User: The target is the CorA family divalent cation transporter from Campylobacter sputorum, possibly just one domain of it.

Target sequence: MQKEVKMKFSSTQYLYFDYYDMLSIVTSESSVNFIFIKSQIYTEEENFCTSVDKEFFILALKKYVNMYKEKSSKYTKFVENHEKIFLDNSHEIKFANKYHTKKYEITNFLRKFADFTEALELCFNEQSFLKKQLKPIINELKIYKDELKDNLARLDDIYAHIISLRNDRITKDIYILTLASTIFLPLNLVTGFFWYEYKWNVFQ

Starting nanobody, numbered sequentially along the chain: QVQLQESGGGLVQAGGSLRLSCAVSGIAVSSAIMYWYRQAPGKQRELVAIIQGKDFEVYADSAKGRFTISRDNTKNTVYLQMDNLKPEDTAVYYCNAGRRDDQYWGQGTQVTVSS

Co-folded model of the target and the binder:
Amino acid sequence: MQKEVKMKFSSTQYLYFDYYDMLSIVTSESSVNFIFIKSQIYTEEENFCTSVDKEFFILALKKYVNMYKEKSSKYTKFVENHEKIFLDNSHEIKFANKYHTKKYEITNFLRKFADFTEALELCFNEQSFLKKQLKPIINELKIYKDELKDNLARLDDIYAHIISLRNDRITKDIYILTLASTIFLPLNLVTGFFWYEYKWNVFQ
Amino acid sequence: QVQLQESGGGLVQAGGSLRLSCAVSGIAVSSAIMYWYRQAPGKQRELVAIIQGKDFEVYADSAKGRFTISRDNTKNTVYLQMDNLKPEDTAVYYCNAGRRDDQYWGQGTQVTVSS
């Protein structure tokens, strides 16, 4: 298996070529290409491909699964911590900037997670000699994918709660301003009346 | 001609550390997938650690958190740092290089961990 240049991709995917299939796994830190020919597995180097066994491939997949699992756990902890803060404190925080940034991060991570899961499902379907080893990995990934979707929903709930508290505060501020106006409007009228009475008496 | 020479094995007490070296000639370690295997008496050879390319490292469950594989491309040498050694780590440790369809093996180095 000879190639002059390693193929590079922007996302994790399973690719079909004329004489082989390829699983490309792409993360922010690394990428690796696995080539499948007649139940043989190769990894793509810069100028050539190197044969690897099934154990190498499964261990490599488990490394990536653990990486996704750990990052998913960090997002879960972030959401849980902020749920506790808002339940224990009614403090309005500049969460709006954090919310949008974190929602963007989790959404992008969920898409990368979905890409990885989908690529592995295609690999499972096409490479029958790997089905036994891939099935539990794919099942685990689906559980974490659902967890990430739950985290997004919980993040939206926190944001909705913050907006509700802000609206309540604005309503109270409007009420206080209305009360102040109710007091000062009669005072202005009374003051203007006494000034008018004074001017009338001075000019007669 | 590709040759792999392991060194750094020996006798160590439980909880101790050893650093195994695998000096490679005939190919560049940067162009191969480098493996550490071990074989305890009466057991099948088992994979310990793998290093490939730029910082792609994988470990068997028995080695995670205790062993670290690394390489020095200028010395063309692969290392296995073994920490918190246990008697069950006693085995002959083998260095292996995979390149294309070829596999190259070293002669092995004995590691013995006493309790």
């Amino acid at each position: 298996m000879q190639k002059e240049v390693k193929m590079k991709f922007s996302s994790t995917q399973y690719l079909y070529f004329d004489y082989y299939d390829m699983l490309s796994i792409v993360t922010s830190e690394s990428s690796v290409n696995f080539i499948f020919i007649k139940s043989q597995i190769y990894t793509e180097e810069e100028n050539f491909c190197t044969s690897v066994d099934k154990e190498f491939f499964i261990l490599a997949l488990k490394k990536y699964v653990n990486m996704y699992k750990e990052k998913s756990s960090k997002y879960t902890k972030f959401v849980e911590n902020h749920e506790k803060i808002f339940l224990d404190n009614s403090h309005e925080i500049k969460f709006a900037n954090k919310y949008h940034t974190k929602k963007y991060e989790i959404t992008n991570f969920l898409r990368k997670f979905a890409d990885f899961t989908e690529a592995l499902e295609l690999c499972f379907n096409e490479q029958s000699f790997l089905k036994k080893q891939l099935k539990p990995i794919i099942n685990e990934l689906k559980i974490y994918k659902d967890e990430l979707k739950d985290n997004l929903a919980r993040l939206d709930d926190i944001y909705a709660h913050i907006i509700s508290l802000r609206n309540d505060r604005i309503t109270k501020d409007i009420y206080i301003l209305t009360l102040a106006s109710t007091i000062f409007l009669p005072l202005n009228l009374v003051t203007g009346f006494f000034w008018y009475e004074y001017k009338w008496n001075v000019f007669q | 001609q590709v040759q792999l020479q392991e060194s750094g094995g020996g006798l160590v007490q439980a909880g101790g550390s050893l650093r195994l070296s695998c000096a490679v000639s005939g190919i560049a370690v940067s162009s191969a997938i480098m493996y550490w295997y071990r074989q305890a008496p009466g057991k099948q050879r088992e994979l310990v650690a793998i290093i490939q390319g730029k910082d792609f490292e994988v470990y068997a469950d028995s080695a995670k958190g205790r062993f670290t594989i690394s390489r020095d491309n200028t010395k063309n040498t692969v290392y296995l740092q073994m920490d918190n050694l246990k008697p069950e780590d006693t085995a002959v440790y083998y260095c292996n290089a995979g390149r294309r369809d070829d596999q190259y093996w070293g002669q092995g180095t004995q590691v013995t961990v006493s309790s």

Advisor: Every structure and binding effect here is a prediction model's presumably sensible guess, and none is measured.

User: The first variant has two CDR3 mutations, G to F at position 98 and R to W at position 100. G98 grazes target T50, while R100 rests against target F48 and hydrogen-bonds through its backbone to T50 and S51. What happens?

Advisor: Computed binding goes down sharply, and the model finds no reliable pose. Two large rings may crowd the loop where it meets the target's strand, but neither can be blamed individually. The starting design remains the template.

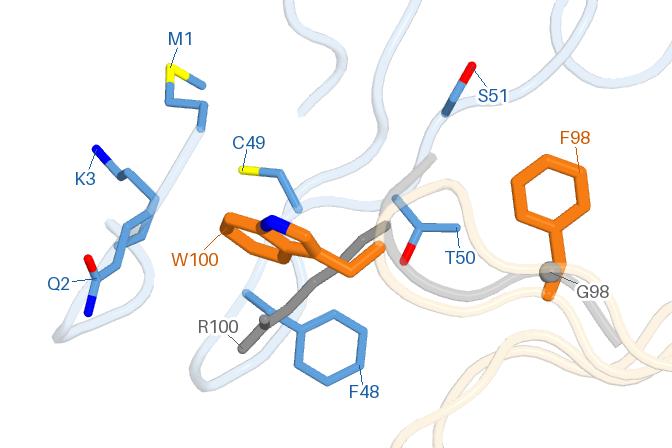
G to F at position 98 and R to W at position 100 near target F48, T50 and S51, with old side chains gray, new ones orange and target residues blue. Only one of the repeated predictions is pictured each time, with dashes for its possible hydrogen bonds; some don't hold up in repeat predictions, and the text doesn't count them.

User: What about R to G at position 100, removing the side chain that lies on target F48?

Advisor: This variant scores above the start and becomes the template. G100 gives up F48 but keeps both backbone hydrogen bonds, to target T50 and S51. Elsewhere, binder I33 loses contact with target F56. Position 100 seems to contribute through its main chain, which glycine may let settle more easily against the strand.

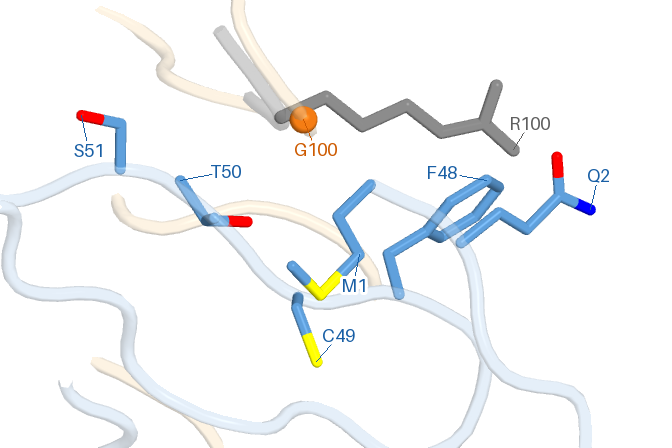
R to G at position 100, with target F48, T50 and S51.

User: Next come F to Y at position 56 and G to A at position 98. The binder's F56, in CDR2, sits against target V32, F56, A60 and Y64, and G98 brushes T50.

Advisor: The pair is predicted to destabilize the complex severely, leaving no trustworthy pose. The hydroxyl could be unwelcome on that mostly nonpolar patch, or the methyl could crowd CDR3; this variant cannot separate the two.

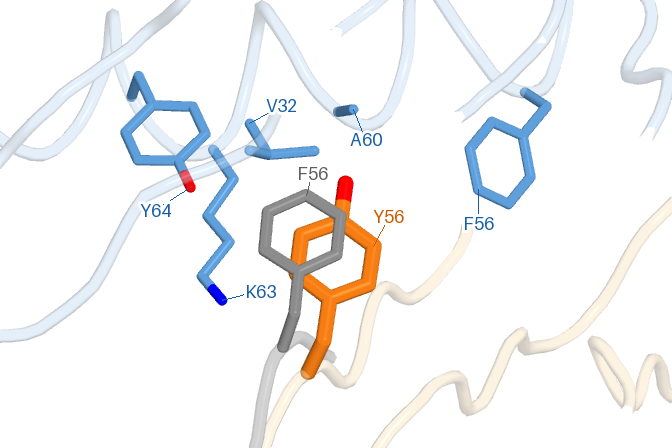
F to Y at position 56, with target V32, F56, A60 and Y64.

User: And D to S at position 101? This CDR3 aspartate only skims target M1, Y42 and S51.

Advisor: It scores below the template, with no dependable pose. Such faint contacts don't explain the loss, though the aspartate might help shape the loop.

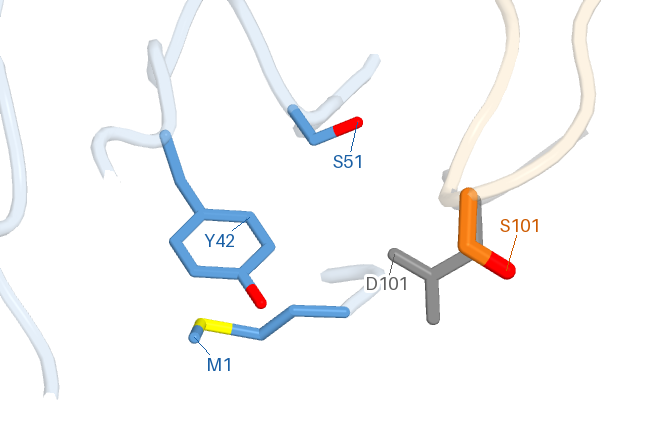
D to S at position 101, with target M1, Y42 and S51.

User: V58 in CDR2 leans on L59 and A60 of the target's helix. How does V to T at position 58 fare?

Advisor: Computed binding falls steeply, and the binder can no longer be placed with confidence. Threonine has nearly valine's shape but trades a methyl for a hydroxyl, so the likely cost is putting a polar group against a greasy helix face.

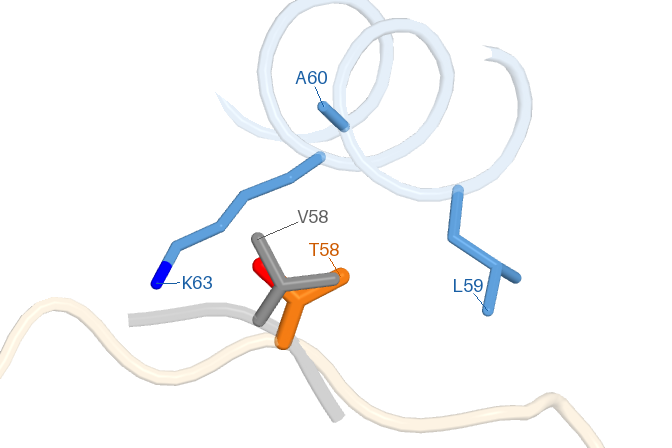
V to T at position 58, with target L59, A60 and K63.

User: What does I to L at position 50 do? This CDR2 isoleucine touches target F56.

Advisor: It is predicted to destabilize the complex. L50 still reaches target F56, while binder I33 gains that ring and loses target T43. Moving the side chain's branch point apparently rearranges the neighboring packing, so hydrophobicity alone is probably not enough here.

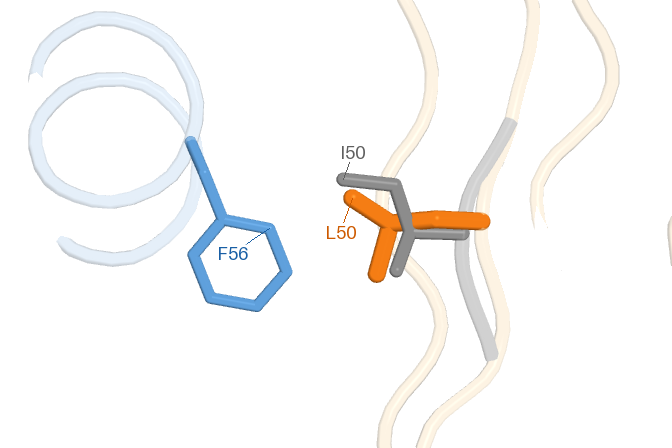
I to L at position 50, with target F56.

User: Suppose F to Y at position 56 comes with G to E at position 100. Binder F56 contacts target V32, F56, A60 and Y64, and G100 makes the backbone bonds to T50 and S51.

Advisor: That scores far below the template and yields no credible pose. Glutamate may disturb the backbone pairing. Tyrosine has now appeared in two poor variants, but never alone, so its share is uncertain. G100 is still the only mutation carried forward.

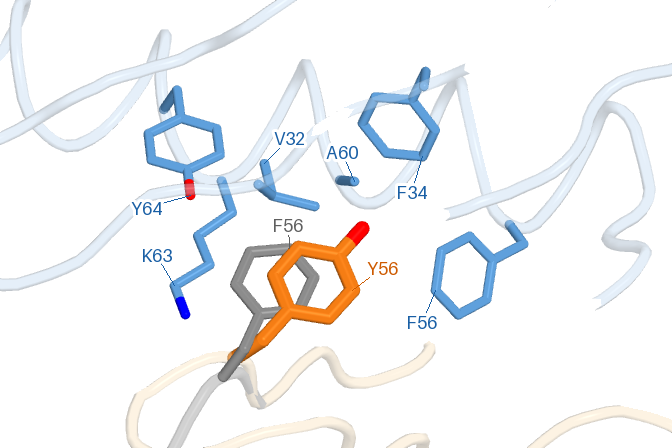
F to Y at position 56, laid onto the earlier design's pose, with target V32, F56, A60 and Y64.

User: Q52 in CDR2 lies against target T43 and E45 and hydrogen-bonds to both. What follows from Q to W at position 52?

Advisor: Computed binding goes up, making this the new template. W52 abandons those hydrogen bonds and packs against target F56. Binder I33 regains that same ring and V58 picks up target K63, while binder F56 loses A60. The broad indole plausibly completes a hydrophobic cluster around target F56, which may be worth more than polar bonds that water can also supply.

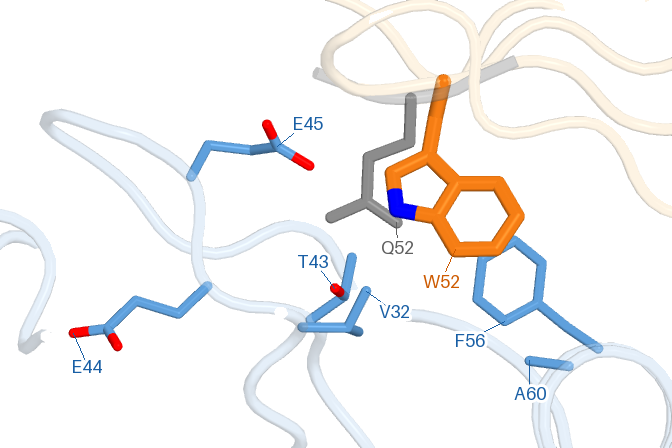
Q to W at position 52, with target T43, E45, F56 and A60.

User: Now take S to K at position 31 with F to L at position 56. S31 in CDR1 hardly reaches target F48, and binder F56 currently rests on K63 and Y64.

Advisor: Together they are predicted to stabilize the complex, and both enter the template. K31 has no consistent partner, and L56 only brushes target S30, V32, K63 and Y64. However, W52 now reaches target A60 as well. The smaller leucine may make room for the tryptophan, although this variant alone cannot assign the credit.

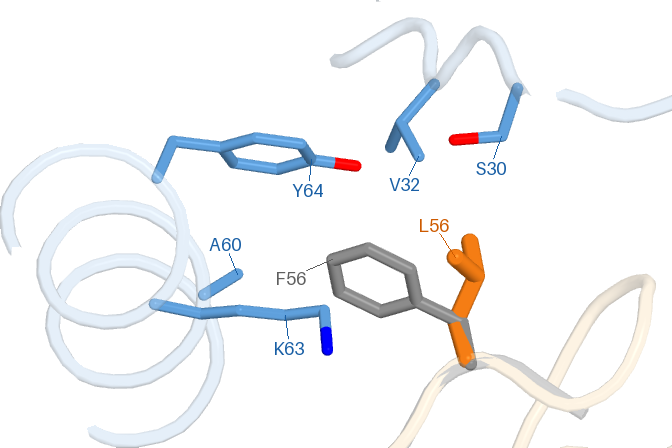
F to L at position 56, with target S30, V32, A60, K63 and Y64.

User: Binder Y35, in CDR1, also sits against target F56. What about Y to F at position 35?

Advisor: Computed binding drops heavily, and no convincing pose emerges. Only the hydroxyl is gone, and ring packing doesn't explain why that matters so much. It might position the ring or support nearby residues.

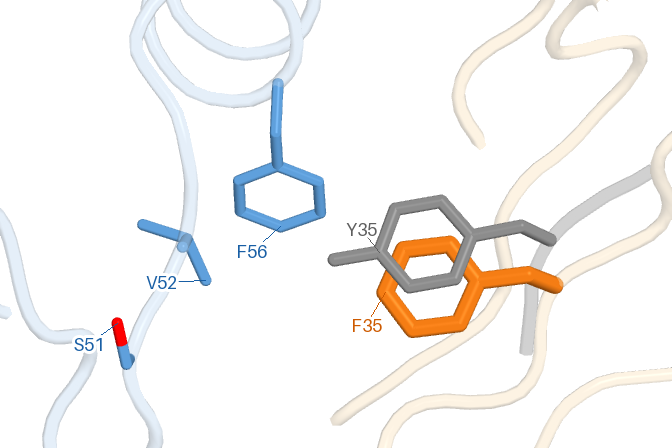
Y to F at position 35, with target S51, V52 and F56.

User: What if L to F at position 56 is made alone, replacing the leucine that lightly touches target S30, V32, K63 and Y64?

Advisor: The variant scores below the template, even though the restored ring packs against target K63 and Y64. With K31 unchanged, this isolates a preference for leucine, perhaps because it fits better beside W52. Closer contact by one residue need not improve the whole interface.

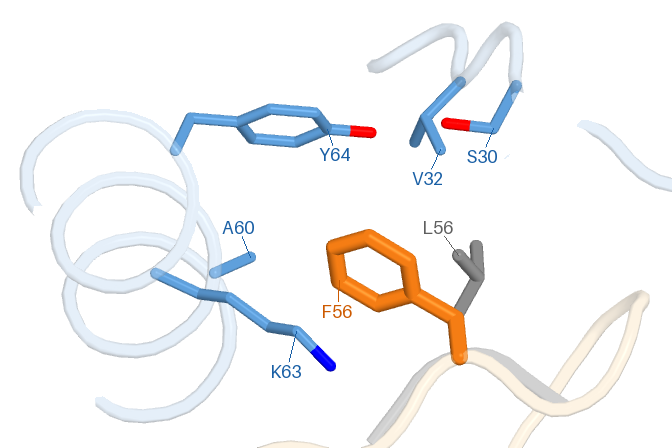
L to F at position 56, with target A60, K63 and Y64.

User: How about G to T at position 100, where glycine offers only its backbone bonds to target T50 and S51?

Advisor: It is predicted to destabilize the complex greatly. T100 keeps both bonds and adds contact with target F48, so the contacts don't account for the result. A branched side chain may strain a loop conformation that glycine adopts easily, which would fit glycine's advantage over arginine too.

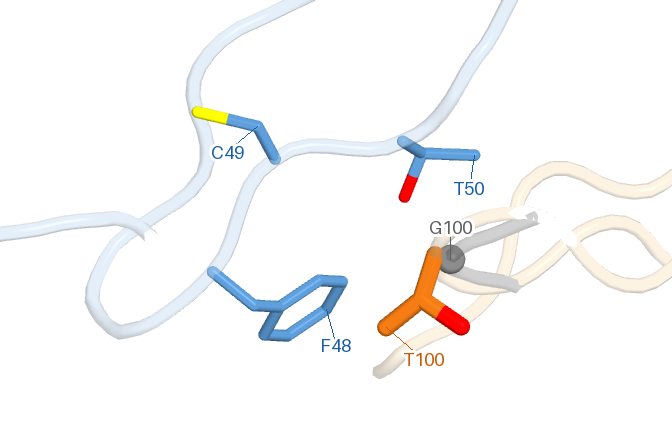
G to T at position 100, with target F48, C49 and T50.

User: Consider Y to H at position 35 plus G to D at position 100. Y35 meets target F56, and G100 pairs with T50 and S51.

Advisor: Computed binding goes far down, with no reliable pose. Histidine is a smaller, more polar partner for a phenyl ring, and aspartate brings charge to the backbone pairing. Both positions have been sensitive on their own, so either or both could be responsible.

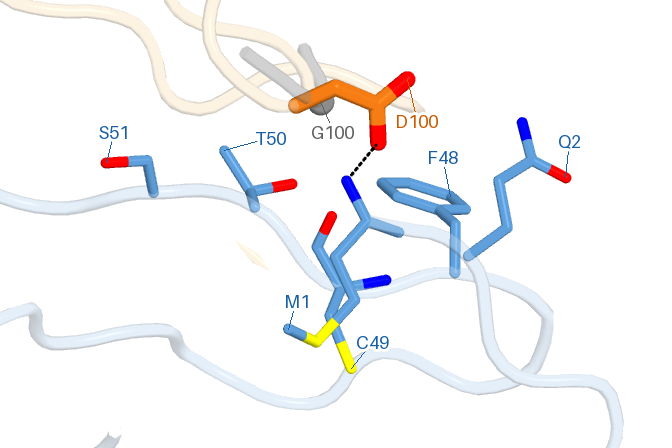
G to D at position 100, with target F48, T50 and S51.

User: W52 lies on target F56 and A60. What does W to Q at position 52 do in the current template?

Advisor: It scores well below the tryptophan version, by a large margin. Q52 recovers its hydrogen bonds to target T43 and E45 and also touches F48. Binder L56 gains target F56, and V58 shifts from K63 to A60, but I33 and Y35 both lose target F56. This suggests that tryptophan holds the surrounding cluster together as well as contributing its own surface.

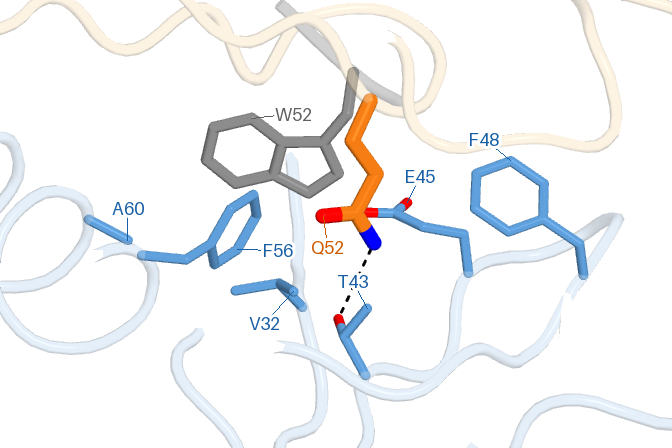
W to Q at position 52, with target T43, E45, F48, F56 and A60.

User: And W to Y at position 52, putting a different aromatic in place of the indole on target F56 and A60?

Advisor: A large destabilization is predicted, and the pose becomes uncertain. A single ring may not span the same space, or the hydroxyl may be poorly placed.

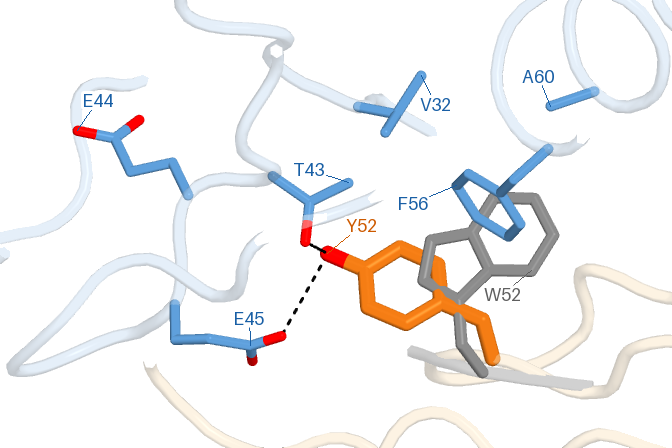
W to Y at position 52, with target T43, E45, F56 and A60.

User: W to F at position 52 replaces that same indole with a ring that has no hydroxyl. How does it compare?

Advisor: Computed binding again falls sharply, without a dependable pose. Tyrosine's hydroxyl is therefore unlikely to be the whole problem. Across glutamine, tyrosine and phenylalanine, the simplest inference is that the site needs the size and shape of tryptophan's fused rings.

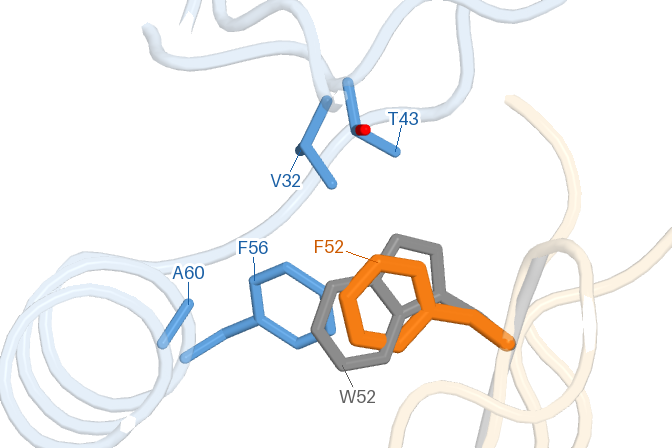
W to F at position 52, laid onto the earlier design's pose, with target V32, T43, F56 and A60.

User: G53 in CDR2 just grazes target E45. What happens with G to E at position 53?

Advisor: The variant scores far below the template and has no trustworthy pose. The new carboxylate would probably face the target's acidic run of E44, E45 and E46 and be repelled. Losing glycine's flexibility next to W52 could also hurt.

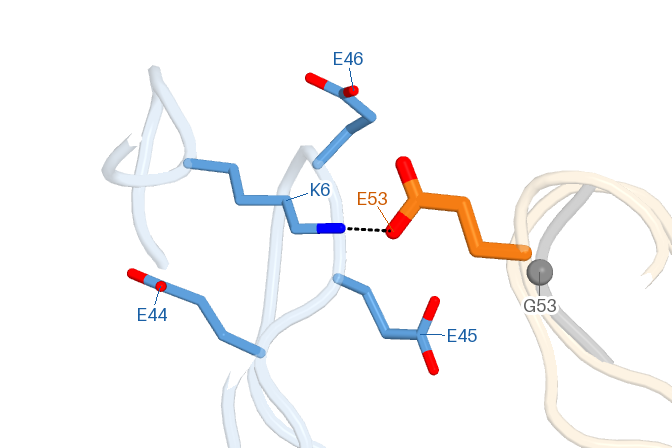
G to E at position 53, with target K6, E44, E45 and E46.

User: Which design is best overall, and what does this target want from a binder?

Advisor: The best carries K31, W52, L56 and G100. It scores far above the start, with moderate confidence in its predicted interface.

Final sequence: QVQLQESGGGLVQAGGSLRLSCAVSGIAVSKAIMYWYRQAPGKQRELVAIIWGKDLEVYADSAKGRFTISRDNTKNTVYLQMDNLKPEDTAVYYCNAGRGDDQYWGQGTQVTVSS

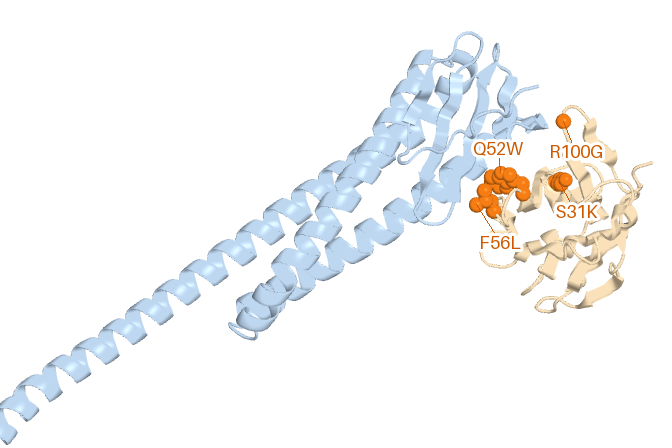
The whole final complex, with the target pale blue, the binder pale orange and side chains that differ from the start as orange spheres.

The predictions favor a closely fitted hydrophobic cluster around target F56, made of binder I33, Y35, I50 and W52. Tryptophan is preferred at 52, tyrosine at 35 and isoleucine at 50, even over close relatives. Along the target's helix, framework L47 covers E55 and L59, V58 supplies a nonpolar side chain against L59 and K63, and E57 bonds to K63 through its backbone. Leucine suits binder position 56 better than phenylalanine, while K31 has no demonstrated benefit of its own.

At the target's strand, the predictions favor glycine at binder position 100, bonding through its backbone to T50 and S51, with R99 resting on F48. They also favor keeping binder G53 and D101, and probably G98, though it is only ever changed alongside another residue. They argue against a side chain at 100, a polar group at 58, a smaller residue at 52 and negative charge facing target E45.